Designing a minibinder against a nucleoside phosphorylase domain

A glutamate, set beside an arginine on a helix, gives this site its most distinctive feature. Nearby lie a loop and another helix that mix hydrophobic and polar side chains. The target is a nucleoside phosphorylase domain-containing protein from Actinomycetota, and the binder has 66 residues. Every structure and every gain or loss in binding here is computed, and none is confirmed by measurement.

Target sequence: MKRIAVVMAMSAEASPVLTALSAEAATGVAPLVVRWFTSTRHRSEILIALNGRDRRFGVDSIGTEPAALNTYVAIDRFRPDVVISAGTAGGWERAGGAIGDVYVSDGCVVHHDRRIALEGFREYGIGAYPVLPARQMAATLGLRTGIVTTSNSLDENDDDRLLISASGAAVKDMEAAAVAYVCEQLSVPFLALKAITDLVDHPTATADQFNANLSMASKRLSEKLLEVLDWLIPRERGDMS

Starting binder: MLTKEQRKEIRDLFRKYVKEGKTEAEAHKAVYEDVKDWASPAEVTAVVLSAVLQDKAKKNGKKYYD

Predicted complex (target, then binder):
């Protein structure tokens, strides 16, 4: 693969990756707040595309809307051979998850909070977006595998828990389904790579776990992302299994 | 693109497994093993989760059209 785009939401998640790649700031995409960085690795071009900071609220732009915008312009301008949604995520002890585990998407990505109770729209809302086969890569690099599910809310209601359980999702995040949606619309191969910062089913508050583990999980994410980049660079989409 | 008949087969299998006592996660996995020769994981998951939403709505008294 000659061009690989990595879409990320938070600066803290990306910082170890940017340092490890010696990535350089690229020209922005006005009027969007996205922050792009580029690096050449083993004769391939790497884009690290951050959603940027929200102008109104001054925080990193998390969630499906900024991820979708960033992904569209990344595909349009950079023309990647593959897009990776990378970041931190929640997991579940009942699903075998542990803090610091790194998962690659397997099966699909689901958008569990997009529940549209109209004939023909339920499947559309859920999405169940295709992912690049990654089981051989995961076995080689010591990655966990599973369905990634996306929500725009950190808290869960009963409908969220129902769909999460029925899907068998291993991790939940706030961006992957949007990145996967844009990739499907534009026919670009996609995978998600997510490091667990918190266990949703642990009694410790999600925010306390996230704050305690963000730095360590982001470092593990960056280490595995570099291994994933090195694994993908000499390969084509048809080589994946 | 799955046909209406293929979607119905996936839904019927899923509902059968749940009626037999599998959890929804177990039934989802079992359906995929039955149909993986002609349906992708993404296609099966979309139909299964749609059926879960339909079945919850029926318990709550709402009507849905298939």
């Amino acid at each position: 693969m000659k061009r690989i785009a990595v879409v990320m939401a938070m600066s803290a998640e990306a910082s170890p990756v940017l340092t490890a790649l010696s990535a350089e700031a690229a020209t922005g995409v006005a009027p969007l707040v996205v922050r792009w960085f580029t690096s050449t690795r083993h004769r391939s071009e790497i884009l690290i595309a951050l959603n940027g900071r929200d102008r109104r609220f001054g925080v990193d732009s998390i969630g499906t809307e900024p991820a979708a915008l960033n992904t569209y312009v990344a595909i349009d301008r950079f023309r990647p051979d593959v897009v990776i949604s990378a970041g931190t995520a929640g997991g579940w002890e009942r699903a075998g998850g542990a803090i610091g585990d790194v998962y690659v998407s397997d099966g699909c990505v689901v958008h569990h909070d997009r529940r549209i109770a109209l004939e023909g729209f339920r499947e559309y809302g859920i999405g169940a977006y295709p992912v690049l086969p990654a089981r051989q890569m995961a076995a080689t690099l010591g990655l966990r595998t599973g369905i990634v599910t996306t929500s725009n809310s950190l808290d869960e209601n009963d409908d969220d828990r129902l769909l999460i359980s029925a899907s068998g999702a291993a991790v939940k995040d706030m961006e992957a389904a949007a990145v996967a949606y844009v990739c499907e619309q534009l026919s670009v191969p996609f995978l998600a790579l997510k490091a667990i910062t918190d266990l949703v089913d642990h009694p410790t508050a999600t925010a306390d776990q996230f704050n305690a583990n963000l730095s360590m999980a982001s470092k593990r994410l960056s280490e595995k992302l570099l291994e994933v980049l090195d694994w993908l660079i000499p390969r084509e989409r048809g080589d994946m299994s | 693109m799955l046909t209406k008949e293929q979607r119905k087969e996936i839904r019927d299998l899923f509902r059968k497994y749940v009626k037999e006592g599998k959890t929804e996660a177990e039934a989802h996995k079992a359906v995929y093993e039955d149909v993986k020769d002609w349906a992708s994981p993404a296609e099966v998951t979309a139909v299964v989760l749609s059926a879960v939403l339909q079945d919850k709505a029926k318990k709550n008294g709402k009507k849905y059209y298939d």

The binder's third helix makes most of the contacts. Its first helix offers R7 to target E123, the second reaches target A166 and S167, and the tail lies near target A117 and R122. Each mutant is made from the running best and compared with it.

For binding to the target, Y65H is predicted to be neutral. The tail tyrosine rests against target E119, whereas histidine finds no lasting partner, and binder Y64 also leaves target R122. These contacts appear to be worth little. The starting design remains the running best.

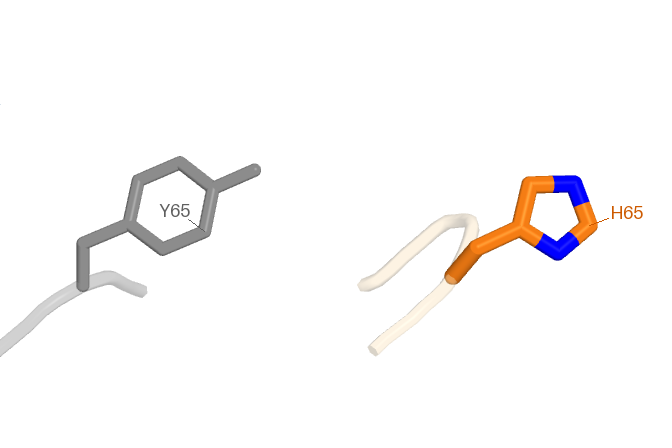
Y65H, with the old binder laid onto the new pose and no target residue near enough to draw; close-ups show old side chains gray, new ones orange and target residues blue. Throughout, dashed lines are the polar contacts of just the one model drawn; only those that persist from model to model count as bonds in the text.

With E24L, the binder is expected to bind more tightly. Both side chains reach from the second helix to target A166, and binder Y64 again loses target R122. No new partner explains the gain, but leucine probably suits an alanine's methyl group better than a carboxylate that prefers water. E24L is carried forward.

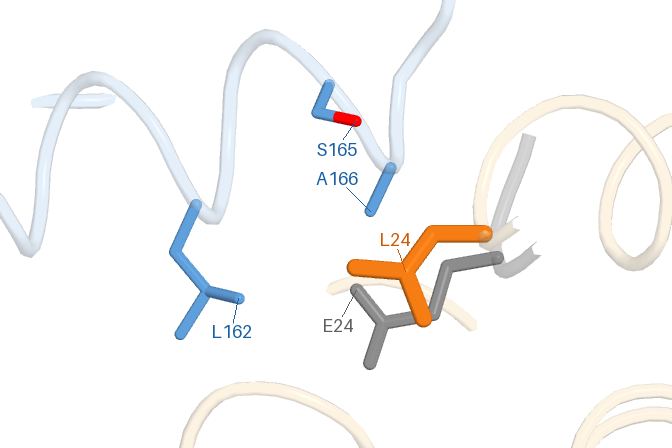
E24L beside target L162, S165 and A166.

Per the model, L53M probably leaves affinity unchanged. Leucine on the third helix touches target R115 and R122; methionine keeps both and adds I126 and L163, while binder Y64 loses target A117. The wider reach brings no evident benefit, so leucine stays.

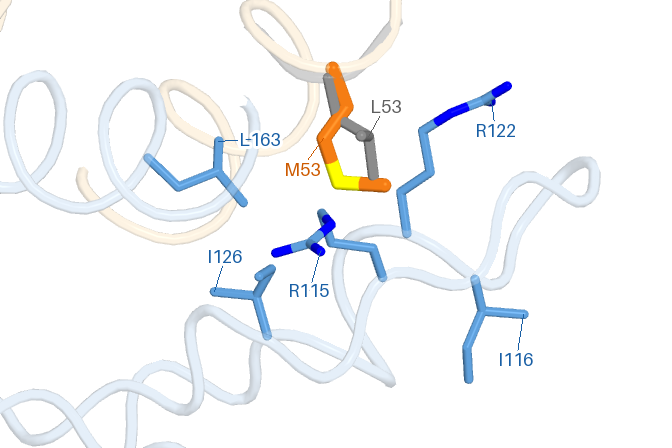
L53M with target R115, I116, R122, I126 and L163.

The mutant combining L24W, T45W and Y64S is classed by the prediction as affinity-reducing. W24 adds target L162 to A166, W45 keeps target C108 but trades A128 for I147 and S167, and S64 swaps packing on target A117 for a hydrogen bond to R122. Meanwhile binder H28 loses its hydrogen bonds to the backbone of target A166 and S167. The bulky rings may displace it, though no edit can be blamed individually. None is kept.

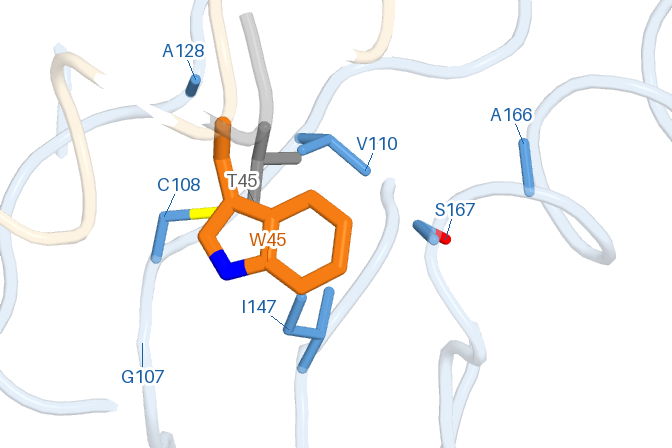
T45W near target C108, V110, A128, I147 and S167.

S50D seems, in the model, not to matter for binding. Serine only grazes target R122 and E123. Aspartate meets both, forming a salt bridge with the arginine but sitting close to the glutamate's like charge. Attraction and repulsion plausibly cancel, and the running best stands.

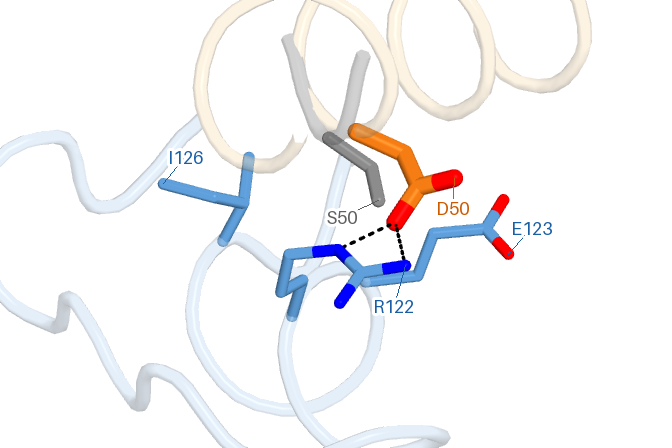
S50D with target R122, E123 and I126.

The L49R mutation is predicted to compromise affinity severely. Leucine sits in the middle of the third helix, against target V110, I126, L163, A166 and S167. The arginine mutant cannot be placed reliably, so its contacts are unknown, but burying a charge in this largely hydrophobic patch is probably costly. Leucine is retained.

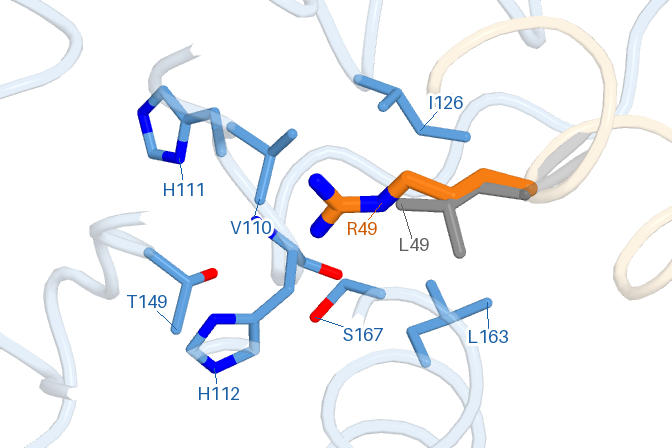
L49R, laid onto the earlier design's pose, among target V110, I126, L163 and S167.

For binding, A46R is computed to be beneficial. Alanine merely touches target E123, while arginine also lies along I126 and hydrogen-bonds to the backbone of E123, I126 and A128. Elsewhere, binder R11 gains a salt bridge to target E123 and binder A42 reaches Y129, although some third-helix packing is lost. A long side chain with several donors seems well matched to these backbone carbonyls. A46R joins the running best.

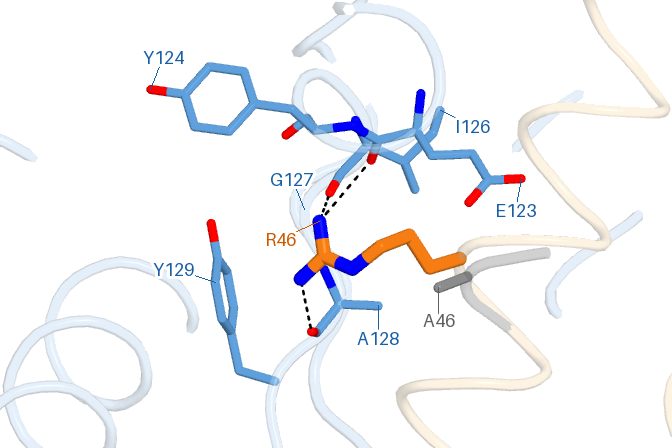
A46R with target E123, Y124 and I126 through Y129.

With R7M, L53F and K56E together, the binder is expected to bind less tightly. M7 still touches target E123 but cannot form the salt bridge, and E56 keeps target L162 while giving up the bridge to D159. F53 holds target R115 but loses L163. Binder K62 picks up D159, apparently without making good the losses. The broken charge pairs are plausible causes, though inseparable from the phenylalanine, and all three edits are dropped.

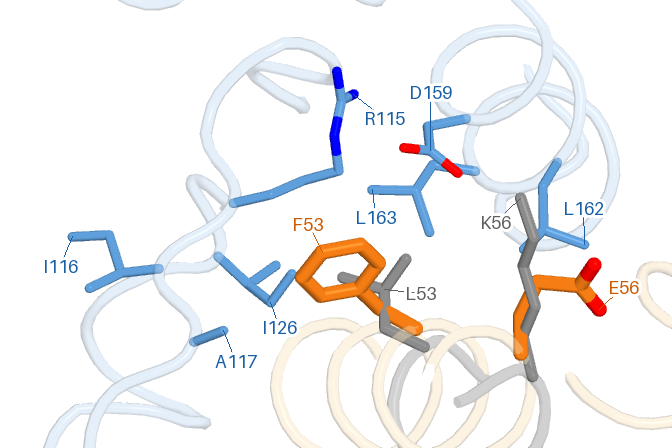
L53F and K56E near target R115, I126, D159, L162 and L163.

Per the model, the combination of R7K, A25L and R46A probably lowers affinity. K7 preserves the salt bridge to target E123, and L25 settles on target G168, which alanine only brushed. A46, however, forfeits the arginine's backbone hydrogen bonds, and binder H28 loses its bond to target S167. Since A46R helped alone, reversing it is the likeliest cause. The running best is unchanged.

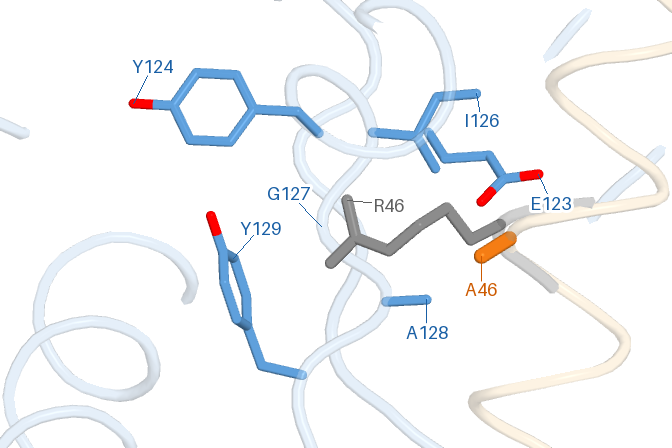
R46A with target E123, Y124 and I126 through Y129.

L49R, now in a binder carrying R46, is classed by the prediction as strongly affinity-reducing. This time there is a pose: arginine keeps target I126 and L163 and reaches V110, but loses A166 and S167. Binder H28, T45 and V52 each lose a contact too, suggesting that a charged group among hydrophobic neighbours unsettles the surrounding interface. It is not adopted.

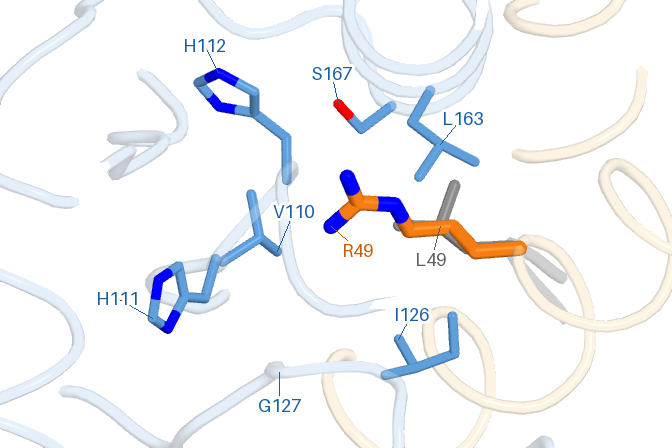
L49R among target V110, H111, H112, I126, L163 and S167.

Together, S50T, V52A and Y65G seem to help binding in the model. T50 adds target R122 to serine's contact with E123, without bringing a charge. A52 keeps target L162 but releases A166, and G65 loses a backbone hydrogen bond to target R122, only skimming A117. Binder L53 gains target D159 and L162, while the R11 salt bridge goes. Perhaps the smaller residue at 52 lets the helix settle closer, but the credit cannot be divided. All three are carried forward.

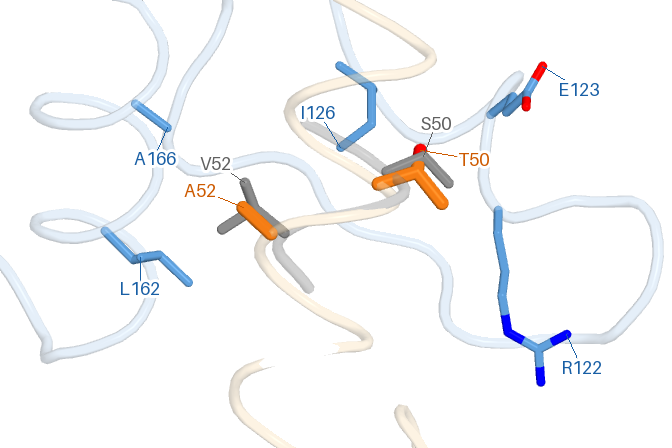
S50T and V52A with target R122, E123, I126, L162 and A166.

The L49D mutation is predicted to compromise affinity heavily. Aspartate retains target I126, L163 and S167 and even hydrogen-bonds to that serine, but loses A166. Binder R46 also loses its bonds to the backbone of target E123 and Y124. With either charge faring so poorly, the likely problem is burying charge at all, and L49 stays.

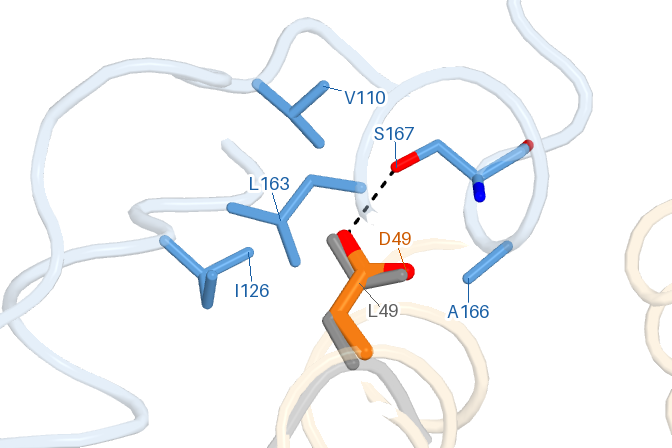
L49D among target V110, I126, L163, A166 and S167.

For binding, the set of L53M, Y64F and G65E is predicted to be detrimental. M53 has the same partners as leucine. F64 loses tyrosine's hold on target A117 and R122, E65 finds no stable contact, and binder R46 loses its bond to target Y124. L53M alone was neutral in an earlier background, which points tentatively to the tail edits. The set is discarded.

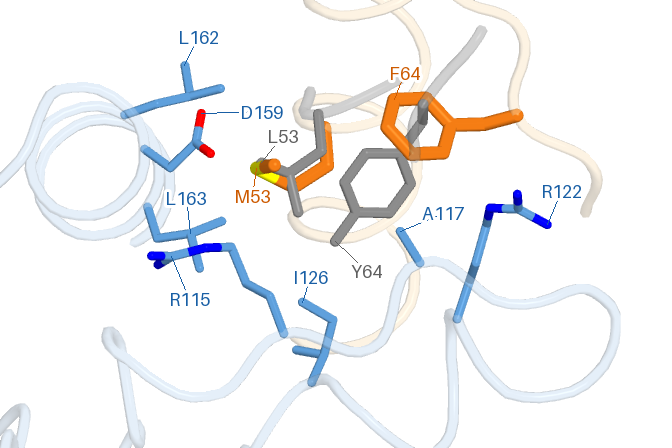
L53M and Y64F near target R115, A117, R122, D159 and L163.

With R7L, T45Y and Q54A, the binder is expected to bind much less tightly. L7 abandons the salt bridge to target E123, and A54 loses a marginal contact with target R122. Y45 leaves target C108 and spreads over V110, I126, A128 and S167, while binder H28 loses its bond to S167 and L49 its packing there. As with tryptophan, a ring at 45 may crowd these neighbours, though the lost salt bridge could matter as much. None is kept.

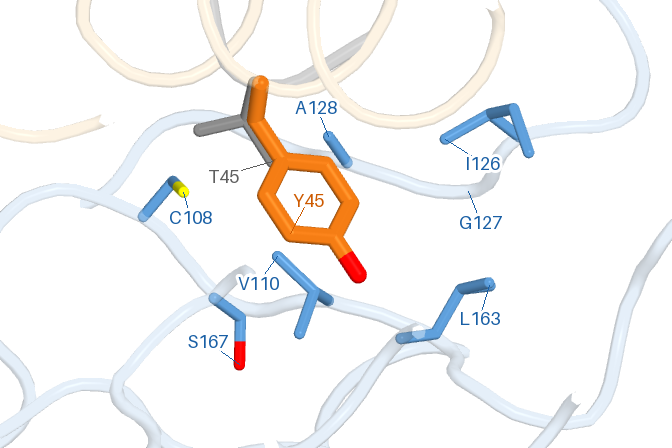
T45Y among target C108, V110, I126, A128 and S167.

Per the model, R46N probably lowers affinity. Arginine bonds to the backbone of target E123, Y124, I126 and A128; asparagine keeps E123 and finds G127, but loses the rest, along with the packing on I126. It is presumably too short to span the same stretch, and it lacks the positive charge. R46 stays.

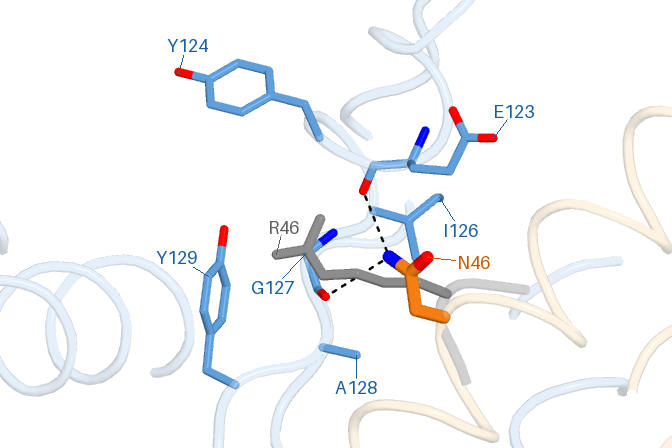
R46N with target E123, Y124 and I126 through Y129.

The best design overall carries E24L, A46R, S50T, V52A and Y65G. It is predicted to bind far better than the start, and its modelled interface is confident.

Best binder: MLTKEQRKEIRDLFRKYVKEGKTLAEAHKAVYEDVKDWASPAEVTRVVLTAALQDKAKKNGKKYGD

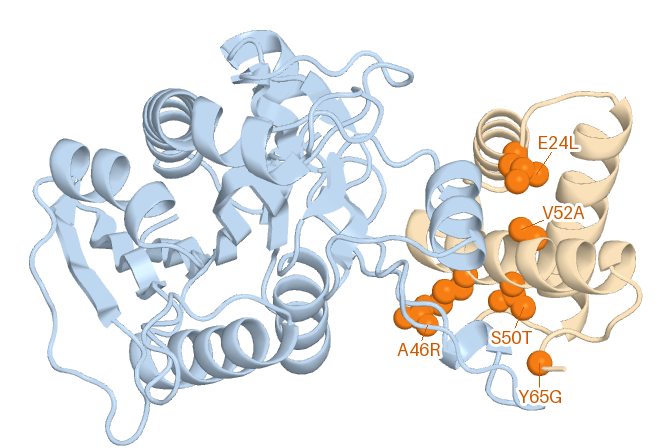
The whole final complex, target pale blue and binder pale orange, with side chains that differ from the start as orange spheres.

The predictions favor a binder with leucine at 49, filling the patch around target I126, L163 and A166, and arginine at 46, bonding to the target backbone from E123 to A128. They prefer leucine to glutamate at 24, against target A166, and accept leucine or methionine at 53. T50, A52 and G65 are favored as a group.

More tentatively, since the evidence comes from combined edits, they favor positive side chains at 7 and 56, facing target E123 and D159, tyrosine at 64, and a small residue at 45 that leaves H28 bonded to the target backbone at A166 and S167. The things to avoid are shortening R46, placing an aromatic ring at 45 and, above all, putting either charge at 49.